# Reading an antibody interface on biotin carboxylase

The surface this antibody Fv covers on a bacterial biotin carboxylase, possibly a single domain of it, spans strands and loops bearing acidic, polar and nonpolar side chains. All structures and binding effects here are computed rather than measured, and may be mistaken.

Target sequence: MSETIQSDMGANVWKILVAPGDRVEEESTLMILEAMKMEIPILAEDAGTVVAVHVAEGDSVASGQPLVEFETA

Starting antibody: VH: EVQLVQSGAEVKKPGESLKISCKGSGYIFIFRSHGWVRQMPGKGLEWMGIINPVKSVTRYSPSFQGQVTISADKSITTAYLQWSSLKASDTAMYYCARDISLGTGRGFKLWGQGTLVTVSS VL: DIVMTQTPLSSPVTLGQPASISCRSSQSVQQSYGKNRLSWLQQRPGQPPRLLIYEASNRKSGVPDRFSGSGAGTDFTLKISRVEAEDVGVYYCMQTLKDPWTFGGGTKVEIK

This is the structural model for those sequences.
């Protein structure tokens, strides 16, 4: 089952911790955003496999913007 | 285990204050938004509001603005719903719920067991 | 406020037969990147609500595949392909695009 992981707010992409093909567990950190002087992790809601990463480190993202395409087991 | 556990049922009189709680566990509390939903006896669901602790922002339904206070204590991973002066019409089941991710409205994924509040003279 | 209208109000169904629930919003609930901020909840008798479907069509992990959601914009449908005894309860749609977040009036599914 496919899922698009989205940003919850306007932020900058600080670190991307996954690549296409990576297997991750529920609550794994996929990337870290920076907003409001805080580091905000983007987490997997379920275990699964990363299909695509739609952003690059240093990008600005908006609320609701797609970040990671994900295939749940 | 990822869960929301609410405080126990309350029986109160009109004019009394009340603060009920919703303890989150098994996840990083401050990266999730928590909302409150009212269900009057035999009725449907009503969104009361939501708190986003990252943004330090609480949003209320206009129907509840000024009638309740929604707050959180990050140090004990707990959200609260509070009345300064209860009315008989506040008799209802109150649910806390956690939005997917940080509260962009993807859906209330996790729900507490509910807190029944009965206000009668 | 975005008004959510559910039909039918009650859906008595023979065990093993399909059920279909409609939800119509007074305004589009589609956000600027194309996702529909529309959820389906199930409330079994005496229990809290639980999430079935989010963003119109995404089934939450652990929800049986007999549940499916479809639609976009203002018109949404929840289908149960073969109703089981455990599916008895009230189903709500909920929009979360604009404050205040609003629910449909509910649809009671029961075995006849």
């Amino acid at each position: 089952m496919s899922e698009t992981i989205q940003s919850d707010m306007g932020a900058n992409v600080w670190k991307i911790l996954v690549a296409p093909g990576d297997r991750v567990e529920e609550e794994s950190t996929l990337m870290i955003l920076e907003a409001m002087k805080m580091e905000i992790p983007i987490l997997a809601e379920d275990a699964g496999t990363v299909v695509a990463v739609h952003v690059a480190e240093g990008d600005s993202v908006a609320s609701g913007q797609p970040l990671v395409e994900f295939e749940t087991a | 285990e990822v869960q929301l556990v609410q405080s126990g049922a309350e029986v109160k009189k009109p004019g009394e204050s009340l603060k009920i709680s919703c303890k989150g566990s098994g996840y990083i509390f401050i990266f999730r938004s928590h909302g409150w939903v009212r269900q009057m006896p035999g009725k449907g669901l009503e969104w009361m509001g939501i708190i986003n602790p990252v943004k330090s922002v609480t949003r209320y339904s206009p129907s509840f603005q000024g009638q309740v206070t929604i707050s959180a204590d990050k140090s004990i991973t707990t959200a609260y719903l509070q009345w300064s002066s209860l009315k008989a019409s506040d008799t209802a089941m109150y649910y806390c719920a956690r939005d997917i991710s940080l509260g962009t409205g993807r859906g209330f994924k996790l729900w507490g067991q509910g807190t029944l509040v009965t206000v009668s003279s | 406020d975005i008004v959510m209208t559910q039909t039918p109000l009650s859906s008595p169904v023979t065990l093993g037969q399909p059920a279909s629930i409609s939800c119509r919003s007074s305004q589009s609930v589609q956000q600027s990147y194309g996702k529909n901020r529309l959820s389906w909840l199930q409330q079994r008798p005496g229990q809290p609500p639980r999430l079935l479907i989010y963003e119109a069509s995404n089934r939450k992990s652990g929800v049986p595949d007999r549940f499916s959601g479809s639609g976009a914009g203002t018109d949404f449908t929840l289908k149960i392909s073969r109703v089981e005894a455990e599916d008895v309860g009230v189903y709500y749609c909920m929009q979360t695009l604009k404050d205040p977040w609003t629910f449909g009036g509910g649809t009671k599914v029961e075995i006849k």

Numbering runs sequentially along each chain. Each mutant is built on and compared with the current lead, initially the starting antibody.

## CDR-H2 and the methionine patch

Q: What does heavy-chain K to F at position 55, in CDR-H2, do?

A: It is predicted to strengthen binding greatly, and this mutant becomes the current lead. The lysine lies against target M9 and M36; phenylalanine keeps both and adds M38. An uncharged ring probably suits these greasy, flexible side chains better than a charged amine. Elsewhere, heavy-chain I28 meets target L43, and heavy-chain L102 meets target M9.

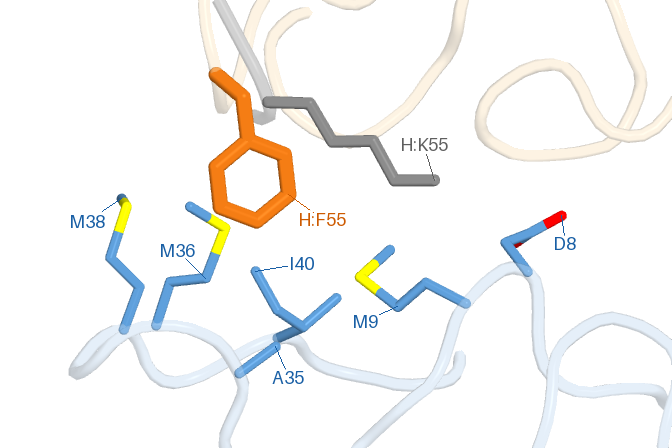
Heavy-chain K (gray) to F (orange) at position 55, with target residues including M9, M36 and M38 in blue. Throughout, dashed lines are the polar contacts of just the one model drawn; the description keeps to bonds found in a majority of the models.

## CDR-H3 and neighbouring loops

Q: What if heavy-chain CDR-H3 takes S to Y at position 101, T to Y at 104, R to H at 106 and K to I at 109?

A: The mutant scores far below the current lead. The original heavy-chain residues make polar contacts: S101 and T104 hydrogen-bond to target D8, R106 pairs with target E3, and K109 with target E45 and D46. Removing these partners plausibly hurts, but the mutant cannot be placed reliably on the target, so its contacts are unknown.

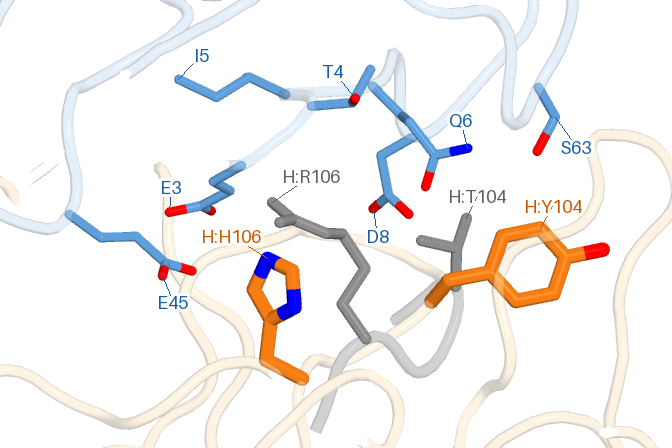
Heavy-chain T to Y at position 104 and R to H at 106, with target E3, T4 and D8.

Q: How does a mutant fare with heavy-chain V to R at position 54, R to K at 98 and I to Y at 100, plus light-chain K to H at 35?

A: It is predicted to bind far worse. In CDR-H3, position 98 loses its salt bridge to target E45, while Y100 stays against that glutamate. Heavy-chain R54 gains a hydrogen bond to the target E39 backbone, and light-chain H35 touches target T4 and Q6 without the lysine's hydrogen bond. Several nonpolar contacts also vanish. The lost salt bridge is a reasonable suspect, though this mutant does not isolate it.

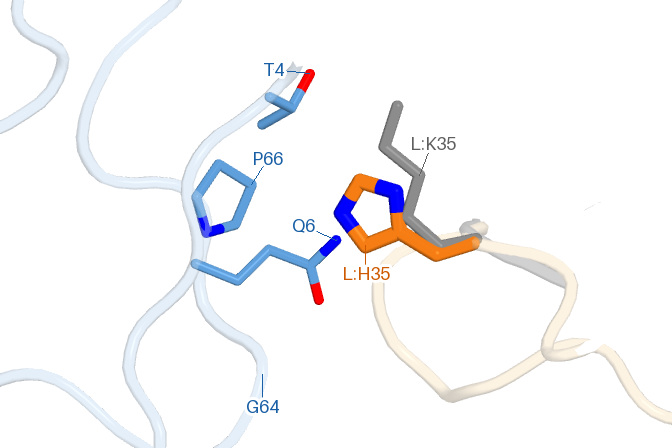
Light-chain K to H at position 35, with target T4, Q6 and P66.

Q: What about heavy-chain T to Y at position 104 alone?

A: This is expected to reduce affinity. Tyrosine still rests against target D8, but the threonine's hydrogen bond is gone. Both residues carry a hydroxyl; the ring presumably holds it too far out to serve the aspartate.

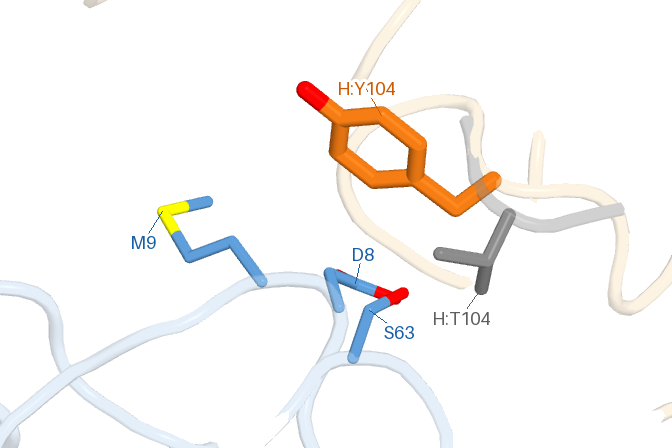
Heavy-chain T to Y at position 104, with target D8, M9 and S63.

## The light-chain CDR-L1 loop

Q: How does light-chain K to F at position 35 compare?

A: It is expected to enhance affinity and is carried forward. The lysine's hydrogen bond to target T4 is given up, but phenylalanine covers T4, Q6 and P66. Aromatic rings sit well against proline, and the broader contact apparently outweighs the lost bond. The earlier histidine here does not reach P66.

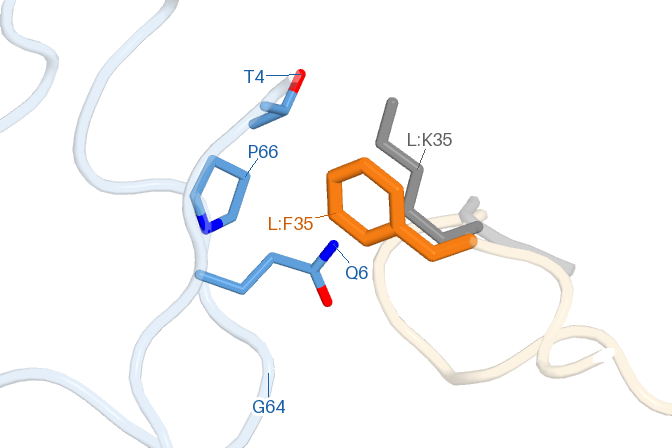
Light-chain K to F at position 35, with target T4, Q6 and P66.

Q: What follows from light-chain Y to T at position 33?

A: The mutation is predicted to weaken binding. Tyrosine stretches across target G64, Q65 and P66 and hydrogen-bonds to Q65. Threonine reaches only G64, bonding to its backbone, which seems too little to replace the ring's coverage.

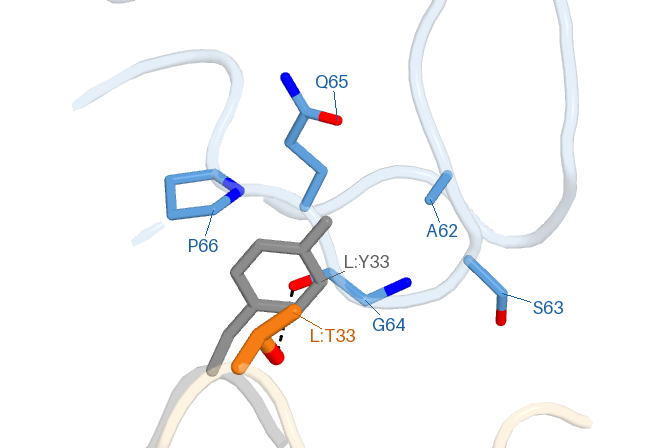
Light-chain Y to T at position 33, with target G64, Q65 and P66.

## The heavy-chain loops

Q: What is the effect of heavy-chain R to H at position 98, at the base of CDR-H3?

A: It is expected to reduce affinity sharply. Arginine forms a salt bridge with target E45, whereas histidine, shorter and mostly neutral, finds no lasting partner. Other heavy-chain contacts with target L43 and M38 go too, suggesting that the bridge helps seat the neighbouring loops.

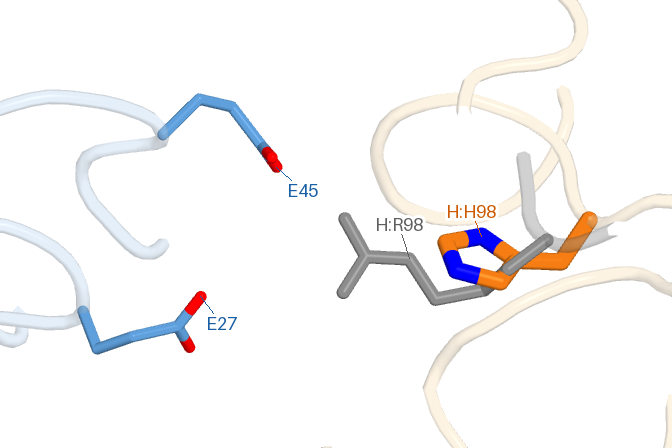
Heavy-chain R to H at position 98, with target E27 and E45.

Q: And heavy-chain F to W at position 31, in CDR-H1?

A: Predicted binding is about the same, so the current lead stays. Tryptophan keeps the contacts with target I40 and P41 and adds L43, while heavy-chain R32 loses L43. The larger ring may simply redistribute contact.

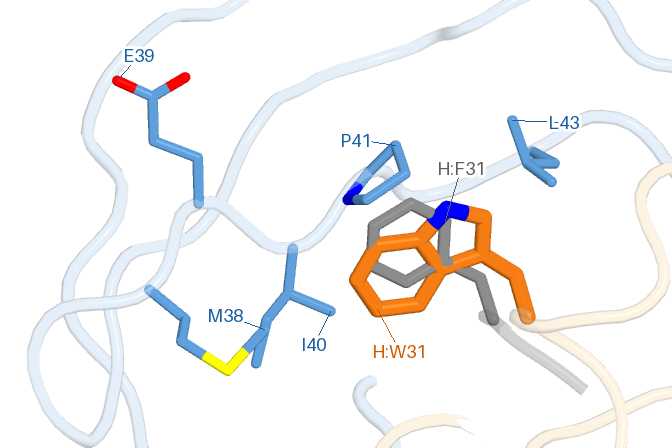
Heavy-chain F to W at position 31, with target I40, P41 and L43.

Q: What happens with heavy-chain L to H at position 102, in CDR-H3?

A: This mutant is predicted to bind worse. Leucine nestles against target D8, while histidine only grazes it, and heavy-chain S101 loses its hydrogen bond to D8. The leucine's shape may help position the loop around the aspartate.

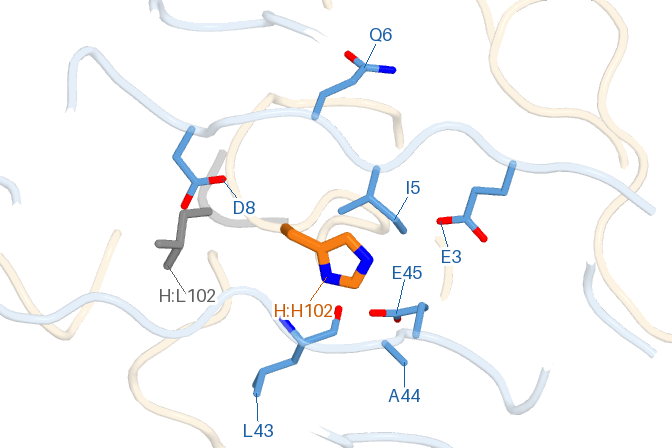
Heavy-chain L to H at position 102, with the old binder overlaid on the new pose near target I5, Q6 and D8.

Q: Next door, what does heavy-chain S to F at position 101 do?

A: It scores below the current lead. Phenylalanine touches target D8 and I42 but cannot supply the serine's hydrogen bond to D8. Covering a carboxylate while removing its polar partner is probably costly.

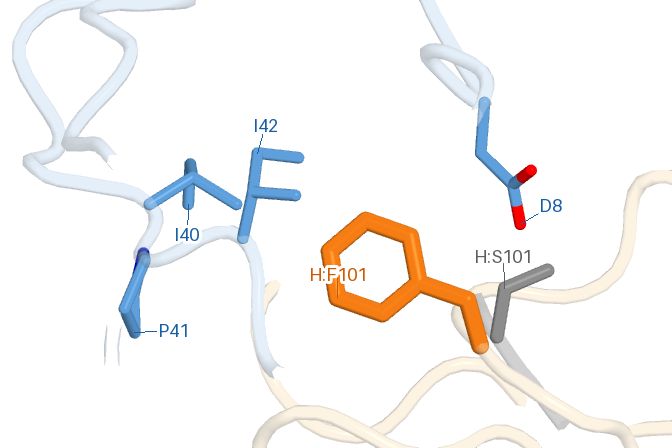
Heavy-chain S to F at position 101, with target D8 and I42.

Q: How does heavy-chain I to H at position 100 fare?

A: It scores about level with the current lead and is not kept. Either side chain leans on target E45, so the position appears tolerant. Losses elsewhere, including the bond from heavy-chain S101 to target D8, carry no evident penalty, so that bond alone may not explain the previous two outcomes.

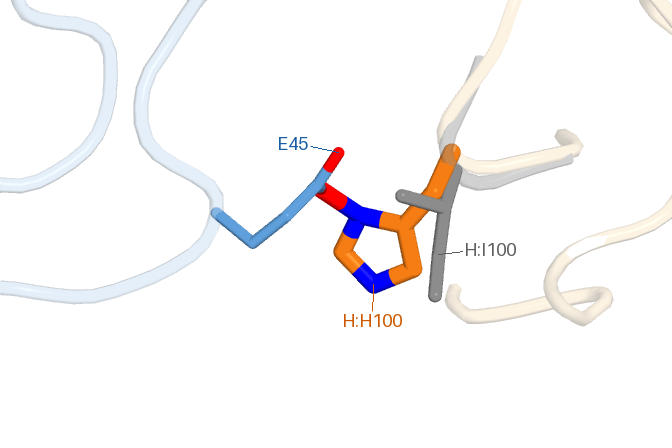
Heavy-chain I to H at position 100, with target E45.

Q: What comes of heavy-chain V to A at position 54, in CDR-H2?

A: Expected affinity is essentially unchanged, and valine stays. Valine sits against target M38, which alanine hardly reaches, so this contact seems to contribute little.

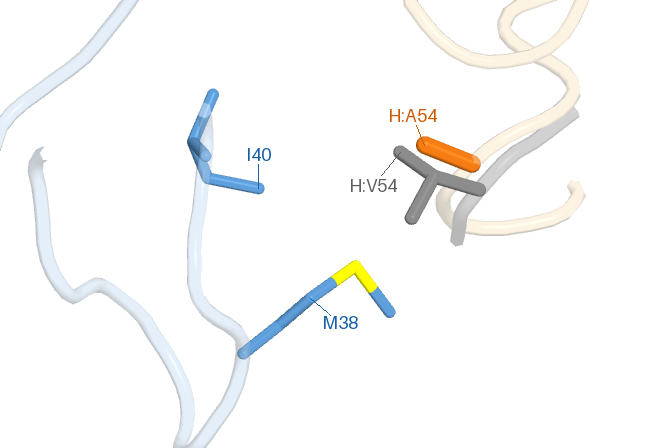
Heavy-chain V to A at position 54, with target M38 and I40.

## Surfaces across both chains

Q: What if heavy-chain R to K at position 98 joins light-chain Y to R at 54, R to L at 59 and S to D at 61?

A: The mutant is predicted to bind about as well, and the current lead stands. This time heavy-chain K98 keeps the salt bridge to target E45, so lysine can apparently serve in some settings. Light-chain R54, in the framework, replaces a hydrogen bond to target E3 with salt bridges to E3 and D46. In CDR-L2, L59 largely lets go of target M1, and D61 brings negative charge near target D46. Gains and losses may cancel.

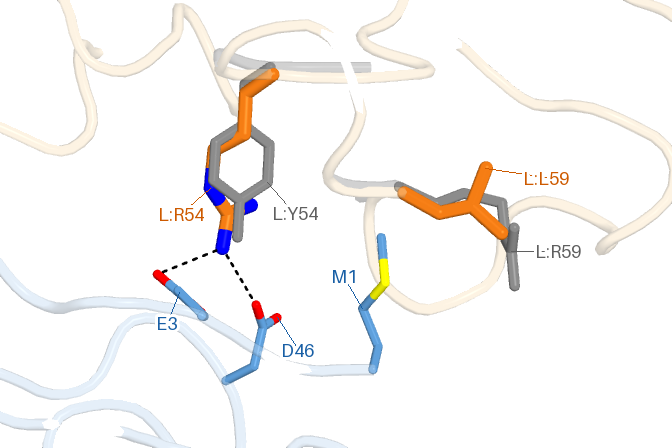
Light-chain Y to R at position 54 and R to L at 59, with target M1, E3 and D46.

Q: What results from heavy-chain F to L at position 31, V to L at 54 and I to L at 100, with light-chain S to D at 61?

A: Together they are predicted to weaken binding. Heavy-chain L31 trades target I40 for L43, L54 adds target I40 to its M38 contact, and L100 stays on target E45. Light-chain D61 again faces target D46. Repulsion or the missing ring could be responsible, but neither is isolated, and the previous mutant carries D61 without a net loss.

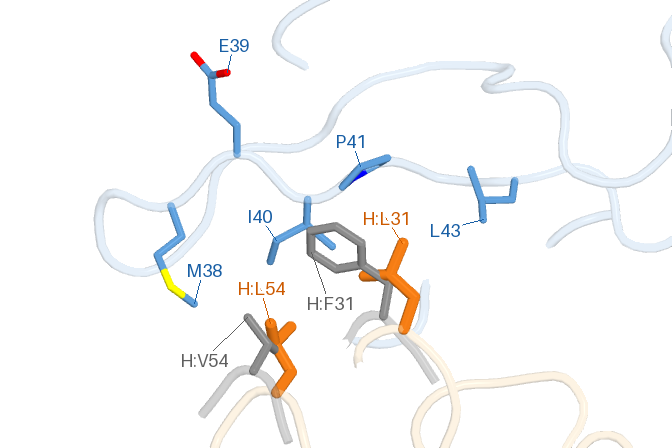
Heavy-chain F to L at position 31 and V to L at 54, with target M38, I40, P41 and L43.

Q: What about heavy-chain I to S at position 28, S to G at 33 and G to L at 103, with light-chain K to Q at 98?

A: This mutant is predicted to bind better and becomes the current lead. In CDR-H1, S28 exchanges contact with target L43 for hydrogen bonding to E27. In CDR-H3, L103 lies against target D8 and M9, where glycine has no stable contact, and the backbones of L103 and T104 now bond to D8. Heavy-chain position 33 and light-chain position 98 make no persistent contact before or after. The new interactions plausibly help, but the credit belongs to the set.

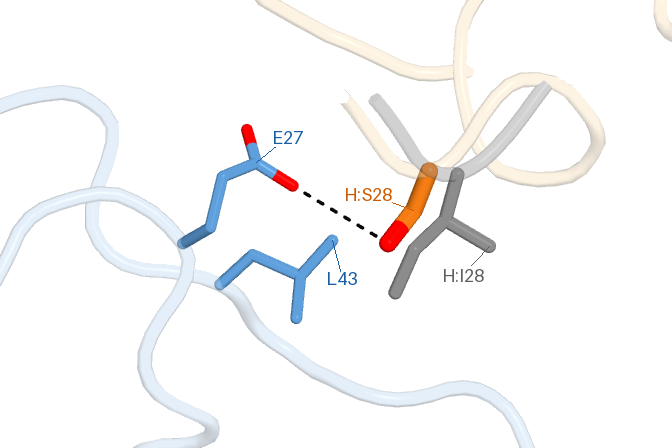
Heavy-chain I to S at position 28, with target E27 and L43.

## The whole interface

That last mutant is the best overall, scoring far above the start with a confidently modelled interface. It carries the new heavy-chain S28, G33, F55 and L103, and light-chain F35 and Q98.

Final antibody: VH: EVQLVQSGAEVKKPGESLKISCKGSGYSFIFRGHGWVRQMPGKGLEWMGIINPVFSVTRYSPSFQGQVTISADKSITTAYLQWSSLKASDTAMYYCARDISLLTGRGFKLWGQGTLVTVSS VL: DIVMTQTPLSSPVTLGQPASISCRSSQSVQQSYGFNRLSWLQQRPGQPPRLLIYEASNRKSGVPDRFSGSGAGTDFTLKISRVEAEDVGVYYCMQTLQDPWTFGGGTKVEIK

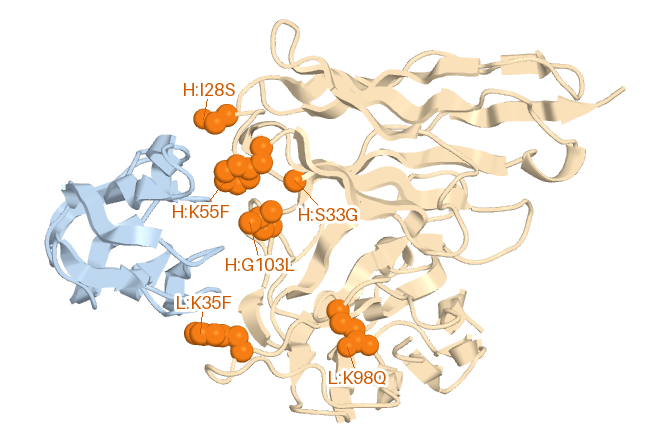
The final complex, with the target pale blue, the antibody pale orange and side chains that differ from the start as orange spheres.

The predictions favor aromatic rings on the target's uncharged patches: heavy-chain F55 among M9, M36 and M38, and light-chain Y33 and F35 around P66. Heavy-chain position 31 accepts F or W over target I40 and P41.

At the acidic sites, they favor well-placed polar partners. Target E45 calls for a long, positive side chain at heavy-chain position 98, most dependably arginine, alongside heavy-chain R32 and K109. Target D8 is best served by small hydroxyl residues at heavy-chain 101 and 104 and leucine at 102, with backbone hydrogen bonds from the loop. Heavy-chain positions 54 and 100 look more forgiving.

By the same predictions, avoid breaking the bridge to target E45, replacing the small hydroxyl residues around target D8 with bulky rings, putting histidine at heavy-chain 102, or shrinking light-chain Y33.